Designing a minibinder against a DUF3551 domain-containing protein

We begin with a tryptophan, the only one in our target, a DUF3551 domain-containing protein from Burkholderiales. It sits in a leucine-rich loop near the start of the chain, and that loop, together with a helical surface, forms the site. All the structures here are computed, and every verdict on binding comes from assessing those models rather than from experiment.

The target sequence: MKRAFWSLVARPLLLASTLATTVVSAGTCPGMPDSQIPAACQSKATAMSQAAYTTVYNAVIQSCAPSGAPNCPYYADQEATKVKNSVYATQYNQCISSGGPC

The starting binder, 77 residues long: QDEFFFFIVHTLNGLYLIVAAVYEDDDEYKVKFKIYNLATGDVVYTETRDVDEDDVDDYDYLDDEAEEVFEEFLAAQ

In silico complex, binder last:
């Protein structure tokens, strides 16, 4: 039956991401001047965060739409935006710390 | 099966997304986990588990299950 479970499921879009990750050192890019590193990291983080947005949006839609819940696009956008911002910050900072996107 | 529950778990590196959907199938509750590659959008791992009716809205239980499924996926690579 469609009940309070659906409203509770919509709330898990606020789930904390506490999974431990293996630290992966980005390699240095041979021949890249240090002055280019921030822009290169921004480009990489932007691309990765845009891909993550699309992936999360579609994943939420795939799960939400068949249930008949209202406002699936709102929840999908909300979760995808949170993941996009998190991926950007993580990837940009790791890229900077590793000395570049490679 | 008409009822869905979502849990989104991602890594600090943004490599994978896990989604859990709890549903009723033939008077049984089940949870289907999907792990996505965040960069490609591909589903790279799935697992279905039985869940007791008392646990269907227990976020701590379902989050622990999702973490276990994610660790199983990583170990299988």
């Amino acid at each position: 039956m469609k009940r309070a479970f659906w409203s509770l499921v919509a709330r898990p879009l606020l789930l904390a991401s506490t999974l431990a990750t293996t630290v992966v050192s980005a390699g240095t890019c041979p021949g890249m001047p240090d002055s280019q590193i921030p822009a290169a990291c921004q480009s990489k983080a932007t691309a990765m965060s845009q891909a993550a947005y699309t992936t999360v949006y579609n994943a939420v839609i795939q799960s939400c739409a068949p249930s008949g819940a209202p406002n699936c696009p709102y929840y999908a956008d909300q979760e995808a935006t949170k993941v996009k911002n998190s991926v950007y910050a993580t990837q940009y900072n790791q890229c900077i710390s590793s000395g570049g996107p490679c | 099966q008409d009822e869905f529950f979502f849990f989104i778990v991602h890594t600090l590196n943004g490599l994978y997304l896990i989604v859990a959907a709890v549903y009723e199938d033939d008077d049984e509750y089940k949870v289907k986990f999907k792990i996505y590659n965040l960069a490609t959008g591909d589903v790279v791992y799935t697992e279905t588990r039985d869940v007791d009716e008392d646990d269907v809205d227990d976020y701590d239980y379902l989050d622990d299950e999702a973490e276990e499924v994610f660790e199983e996926f990583l170990a299988a690579q």

The binder presents three strands and their connecting loops, with a helix alongside. Each design changes the best binder so far, which we call the template, and is compared with it.

1. We change F to V at position 5, in the first strand, and Y to L at position 59, in the helix. The old rings rest on target F5 and L8, respectively. The predicted effect on binding is neutral, and the template stays. The valine only grazes target F5 and the leucine finds no steady partner, so these ring contacts seem dispensable in this pose.

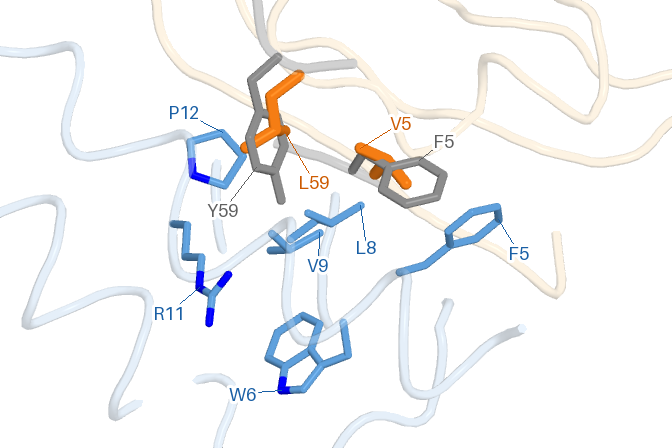
F to V at position 5 and Y to L at 59 near target F5 and L8, with old side chains in gray, new ones in orange and target residues in blue. Throughout, dashed lines are the polar contacts of just the one model drawn; the text counts only contacts that most of the models share.

2. Here we examine F to W at position 6 and L to K at position 38. The first-strand phenylalanine packs against target W6 and C64. The loop leucine contacts target A52, T55 and V83, and its backbone hydrogen-bonds to T55. Predicted binding is greatly diminished, and the model cannot place the binder reliably. A larger ring may not fit, or a charge may suit that largely nonpolar patch poorly.

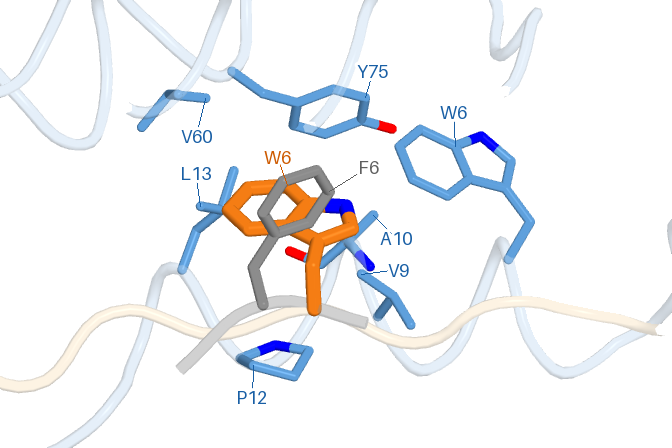
F to W at position 6, overlaid on the template's pose, near target W6 and V60.

3. Next come F to L at position 6, K to Y at 34 and E to D at 67. The phenylalanine lies against target W6 and C64, the third-strand lysine brushes target Q62, and the helix glutamate has no lasting contact. With these in place, the binder is expected to bind worse. No trustworthy pose emerges; losing the ring is one possible cause among three changes.

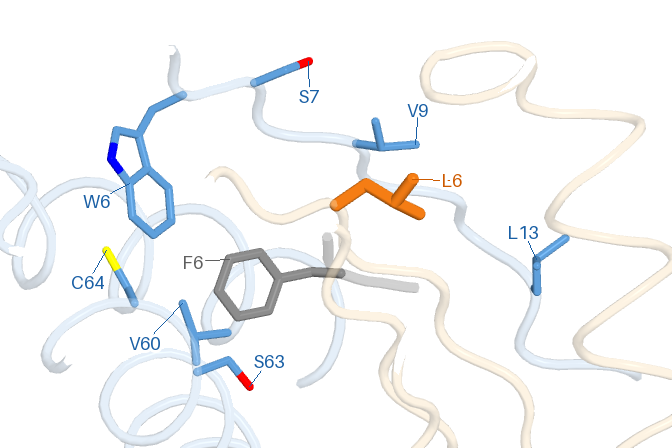
F to L at position 6, with target W6, V60, S63 and C64.

4. We evaluate F to M at position 6, L to A at 38 and E to Y at 67. The first two old residues meet the target's W6 and A52 patches, while the glutamate is free. The set hurts predicted binding, and the placement is again uncertain. Positions 6 and 38 may need the shapes they started with, though neither is tested alone.

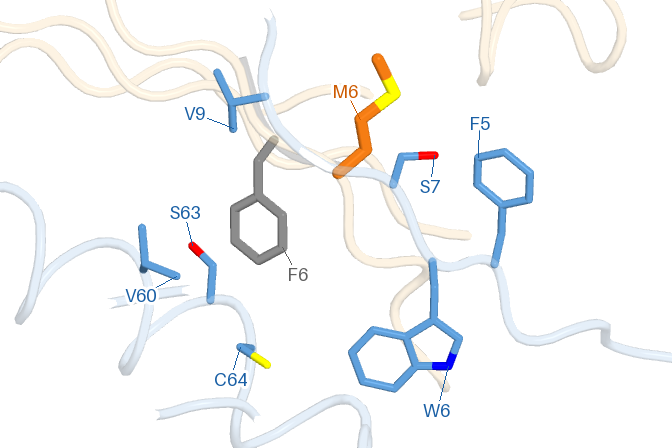
F to M at position 6, with target W6, V60, S63 and C64.

5. In the loop after the first strand, we change L to P at position 12 and G to A at 14. The leucine has no steady partner, and the glycine just reaches target V87. The computed effect on binding is positive, so this becomes the template. The pose shifts, with the alanine packing against target V87 and T90 and the proline lightly touching target L13, L15 and T90. Plausibly the added methyl fills a small gap while proline stiffens the turn.

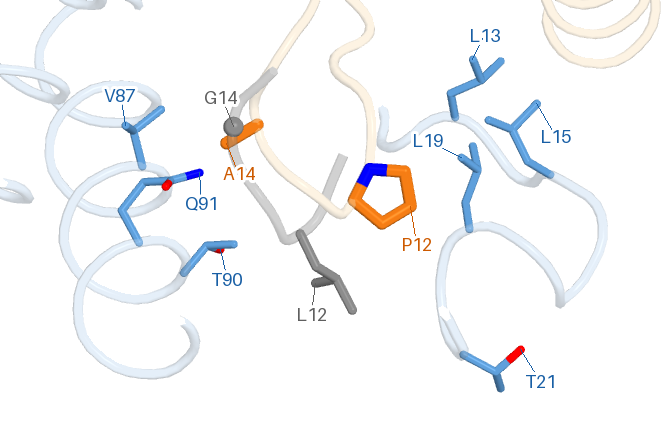
L to P at position 12 and G to A at 14, with target L13, L15, V87 and T90.

6. Now consider D to H at position 2, F to L at 4 and H to V at 10, all in the first strand. The aspartate contacts target K2, and the phenylalanine skims target F5, W6 and S7. The histidine packs on target V83 and pairs backbone to backbone with target L13. Modelled binding is enhanced, and all three changes are carried forward. In the shifted pose, positions 2 and 4 lack steady contacts, while the valine keeps target V83. Valine favors strands and suits a nonpolar neighbor, which may help, but the contacts alone do not explain the gain.

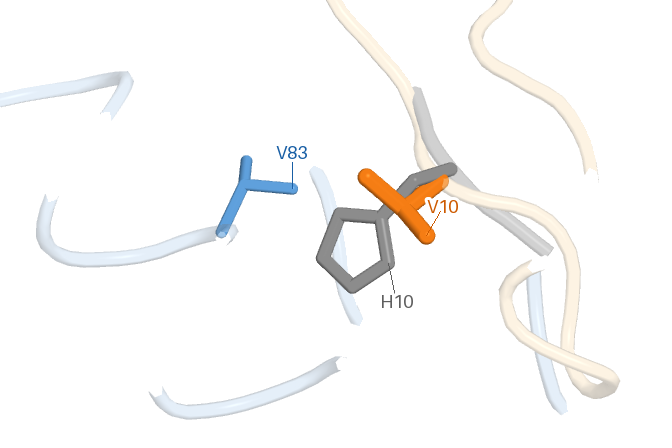
H to V at position 10, beside target V83.

7. We try N to Y at position 13, L to M at 17 and F to H at 70. The asparagine's backbone hydrogen-bonds to target Q91, the second-strand leucine rests on target V56, and the helix phenylalanine grazes target L14. With these, the binder is predicted to bind far worse. The methionine retains target V56, but the tyrosine meets target Q94 in place of the Q91 bond, and binder A14 leaves target V87 and T90. A bulky ring may be dislodging this loop.

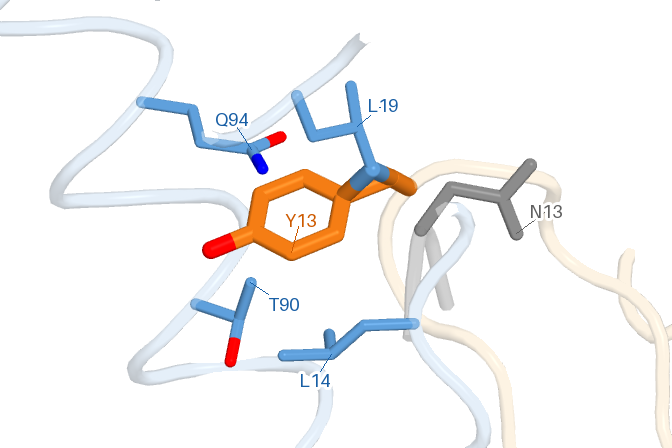
N to Y at position 13, with target T90 and Q94.

8. Binding is next evaluated for I to V at position 8 and E to I at 67. The first-strand isoleucine lightly touches target V56, E79 and V83; the glutamate has no regular partner. The pair badly hurts predicted binding. The binder slides, its F6 losing target S63 and C64 and its V10 losing target V83. The isoleucine may help seat the strand despite its light contacts.

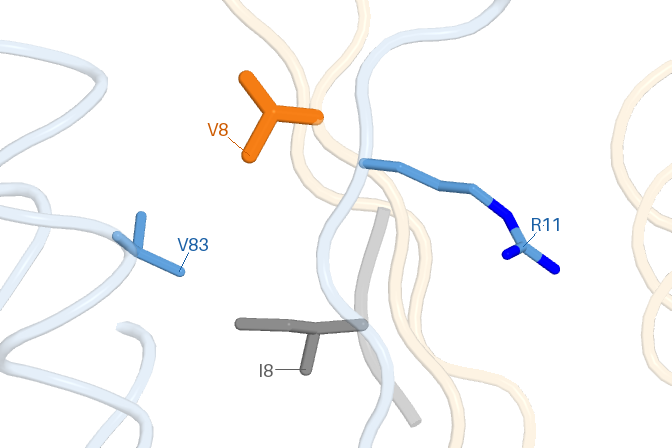
I to V at position 8, with target R11 and V83.

9. We change I to Q at position 8, N to Y at 37 and E to Y at 67. The isoleucine has those same light contacts, the third-strand asparagine brushes target T55, and the glutamate is free. The predicted effect is strongly negative. In a different pose, the glutamine packs on target L8, V87 and T90 and pairs through its backbone with target V9 and R11, while the tyrosine at 67 also reaches that arginine. These new contacts apparently cannot replace the old arrangement.

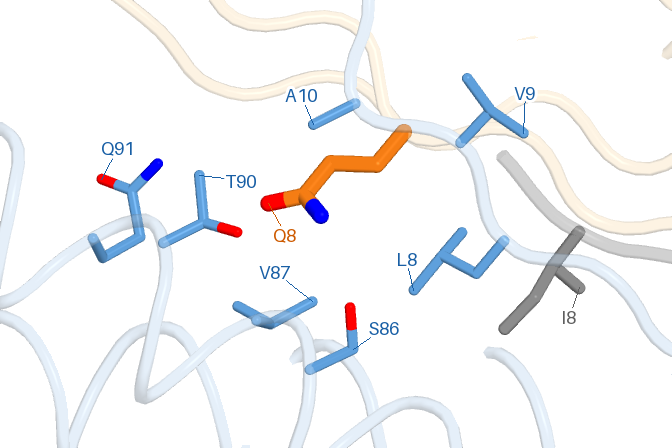
I to Q at position 8, with target L8, V9, V87 and T90.

10. Here we examine V to Q at position 9, D to E at 63 and E to K at 67. The first-strand valine contacts target W6, and neither helix residue holds the target. Computed binding is sharply diminished. The binder docks differently, and none of the new residues finds a steady partner. Glutamine may be too polar for the target's greasy loop, though the charge reversal could also matter.

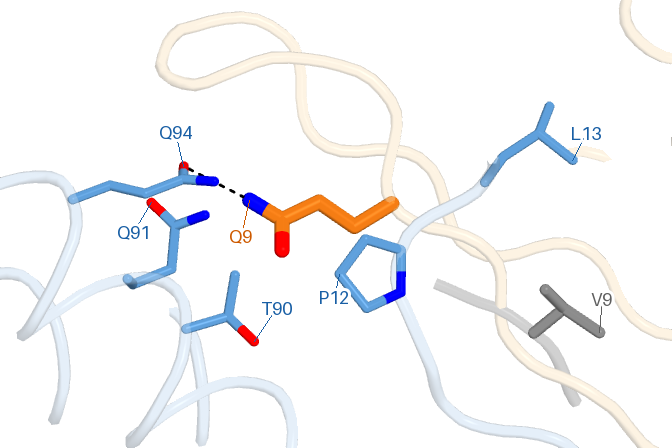
V to Q at position 9, with target P12, L13 and T90.

11. Next are Y to L at position 36 and F to L at 70. The third-strand tyrosine covers target T55 and A59, and the phenylalanine grazes target L14. With both replaced, the binder is expected to bind worse. The leucine at 36 only skims target T55, and the one at 70 skims target L13. A flat ring probably covers those small target side chains better.

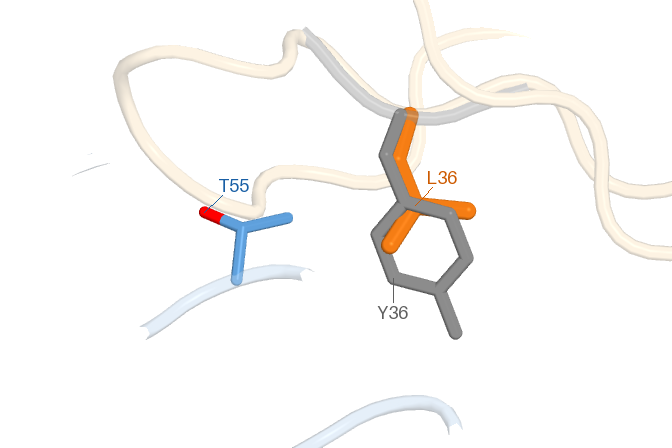
Y to L at position 36, beside target T55.

12. We evaluate F to W at position 7, V to F at 9 and L to I at 17. The phenylalanine has no stable contact, the valine meets target W6, and the leucine meets target V56. The combination greatly hurts modelled binding. In another pose, the tryptophan reaches target L13, the new phenylalanine target L15, and the isoleucine target A52, T55 and V56. The added bulk in the first strand may be incompatible with its earlier seating.

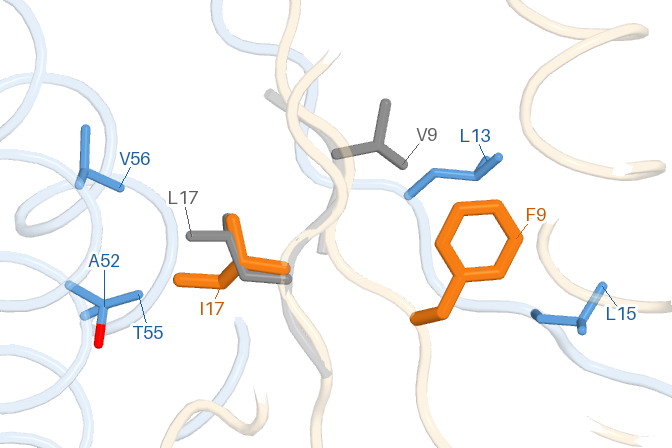
V to F at position 9 and L to I at 17, with target L13, L15, T55 and V56.

13. In the helix, we change F to L at position 70 and L to K at 74. Only the phenylalanine touches the target, faintly, at its L14. The predicted effect is strongly negative. Neither new residue makes steady contact. Binder D63 gains a salt bridge to target R11, but binder N13 and A14 lose target Q91, V87 and T90. Perhaps the changes disturb the binder's own packing.

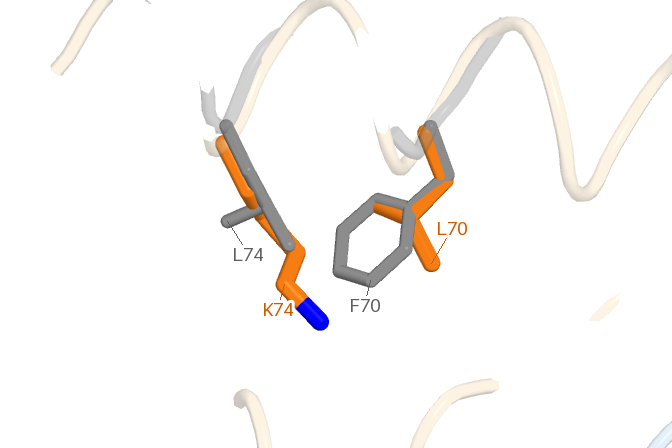
F to L at position 70 and L to K at 74, with no target residue close enough to draw.

14. Now consider F to Y at position 7 and V to Y at 19. The phenylalanine has no steady partner, and the second-strand valine brushes target A59 and S63. Predicted binding is greatly diminished. The tyrosine at 7 meets target R11, while the one at 19 packs on target A59 and hydrogen-bonds to target S63. Meanwhile binder F6 loses target S63 and C64, and binder V10 loses target V83, suggesting that the larger residue at 19 displaces the first strand.

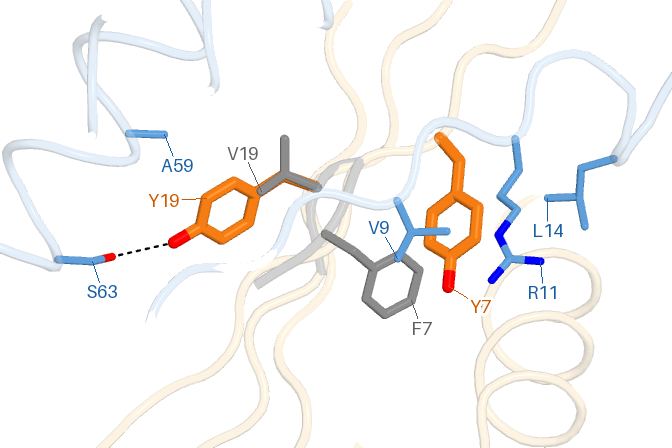
F to Y at position 7 and V to Y at 19, with target R11, A59 and S63.

15. We try I to F at position 18, L to F at 38 and D to W at 63. Of these, only the leucine engages the target, packing on its A52 and T55 and bonding to T55 through the backbone. With these changes, the binder is expected to bind far worse. No dependable pose is found. As with lysine and alanine, a poor fit at 38 is possible, but other changes cloud the reading.

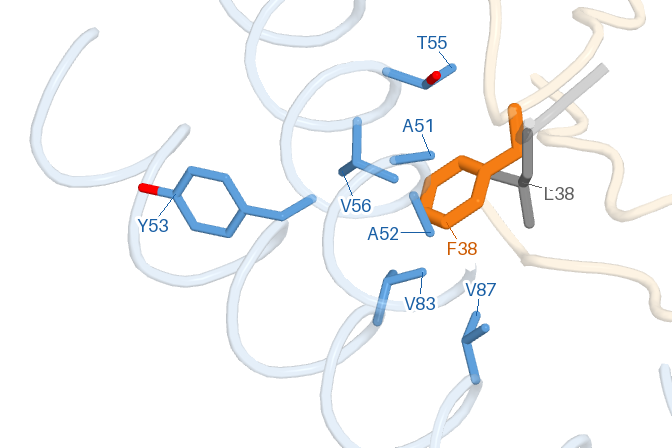
L to F at position 38, overlaid on the template's pose, with target A52, T55 and V83.

16. We evaluate F to L at position 6, Y to K at 59 and F to D at 70. The ring at 6 now sits on target V60, S63 and C64, the tyrosine is free, and the ring at 70 grazes target L14. The set badly hurts computed binding. The leucine loses target C64, although it gains target L8 and backbone bonds to target S7 and V9. Neither new charge finds a partner, and replacing the helix's rings may also weaken the fold.

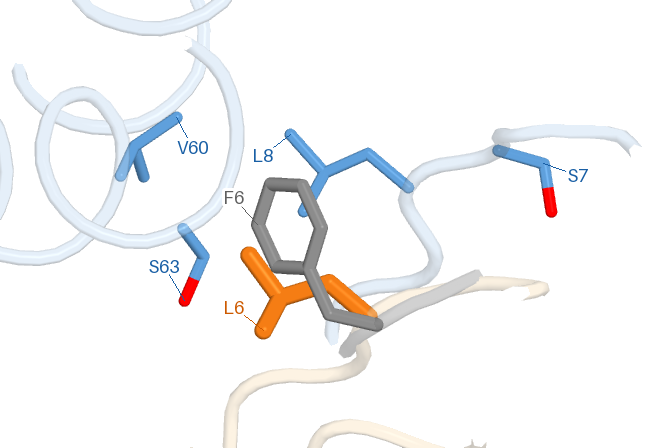
F to L at position 6, with target S7, L8, V60 and S63.

17. We change F to Y at position 5 and V to I at 43, a loop position. Neither old residue has a steady target contact. The predicted effect is positive, and this becomes the template. The tyrosine packs against target V9, while the isoleucine stays unengaged. As the pose shifts, binder L4 pairs its backbone with target S7 and binder D63 forms a salt bridge with target R11. Better pairing with the target's loop may explain the gain, though both bonds also appear in design 16.

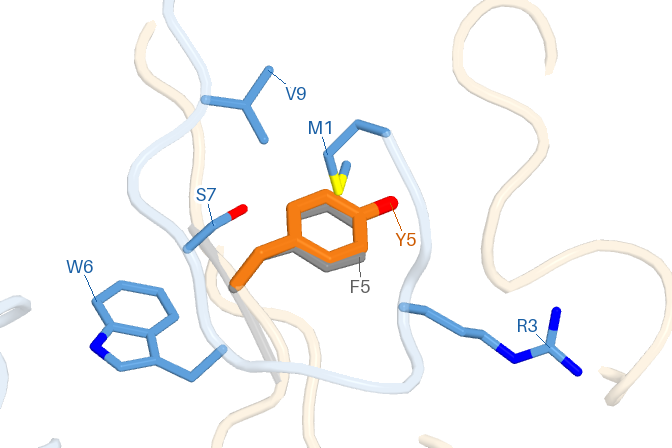
F to Y at position 5, with target W6, S7 and V9.

18. Here we examine V to H at position 9, Y to W at 36 and D to L at 55. The valine now packs against target L13, L14 and L15, the tyrosine covers target T55 and A59, and the loop aspartate is free. Modelled binding is sharply diminished. The tryptophan keeps both partners and the leucine finds none, but the histidine retains only target L13. Binder L4, Y5 and N13 lose target S7, V9 and Q91, respectively. Histidine probably fits the leucine cluster poorly.

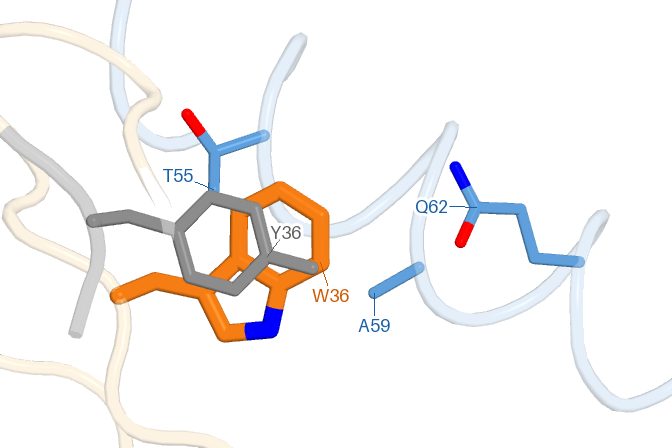
Y to W at position 36, with target T55, A59 and Q62.

The best binder overall is design 17, which combines the changes from designs 5, 6 and 17. It is predicted to bind far better than the start, with a confidently modelled interface.

Its sequence: QHELYFFIVVTPNALYLIVAAVYEDDDEYKVKFKIYNLATGDIVYTETRDVDEDDVDDYDYLDDEAEEVFEEFLAAQ

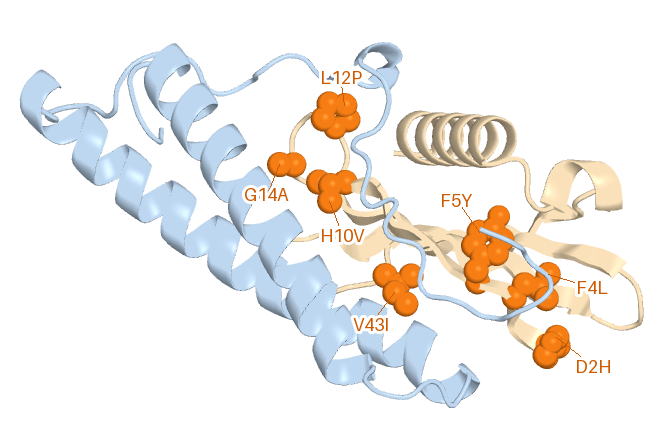
The final complex, with the target in pale blue, the binder in pale orange and side chains that differ from the start as orange spheres.

So what does this target want? The predictions favor a hydrophobic first strand lying along the target's loop, with backbone bonds from binder position 4 to target S7, and from 8 and 10 to target L13. They favor tyrosine at 5, phenylalanine at 6 against target V60, S63 and C64, and branched aliphatic residues beyond: isoleucine at 8, valine at 9 among the target's leucines, and valine at 10 on target V83. A compact turn of proline, asparagine and alanine at 12 to 14 then reaches target V87, T90 and Q91.

On the target's helical surface, the models favor leucine at binder position 17 against target V56, a ring at 36 over target T55 and A59, and leucine at 38 beside target A52. In the binder's helix, aspartate at 63 pairs with target R11, glutamate at 67 hydrogen-bonds to target T18, and phenylalanine at 70 rests on target L19.

The predictions disfavor polar residues at 8 and 9, added bulk at 7, 9, 13 and 19, and the replacements tried at 6, 38, 67 and 70. Since changes always come in groups, these preferences are inferences. Above all, the models rarely reward a new contact that costs the binder its existing hold.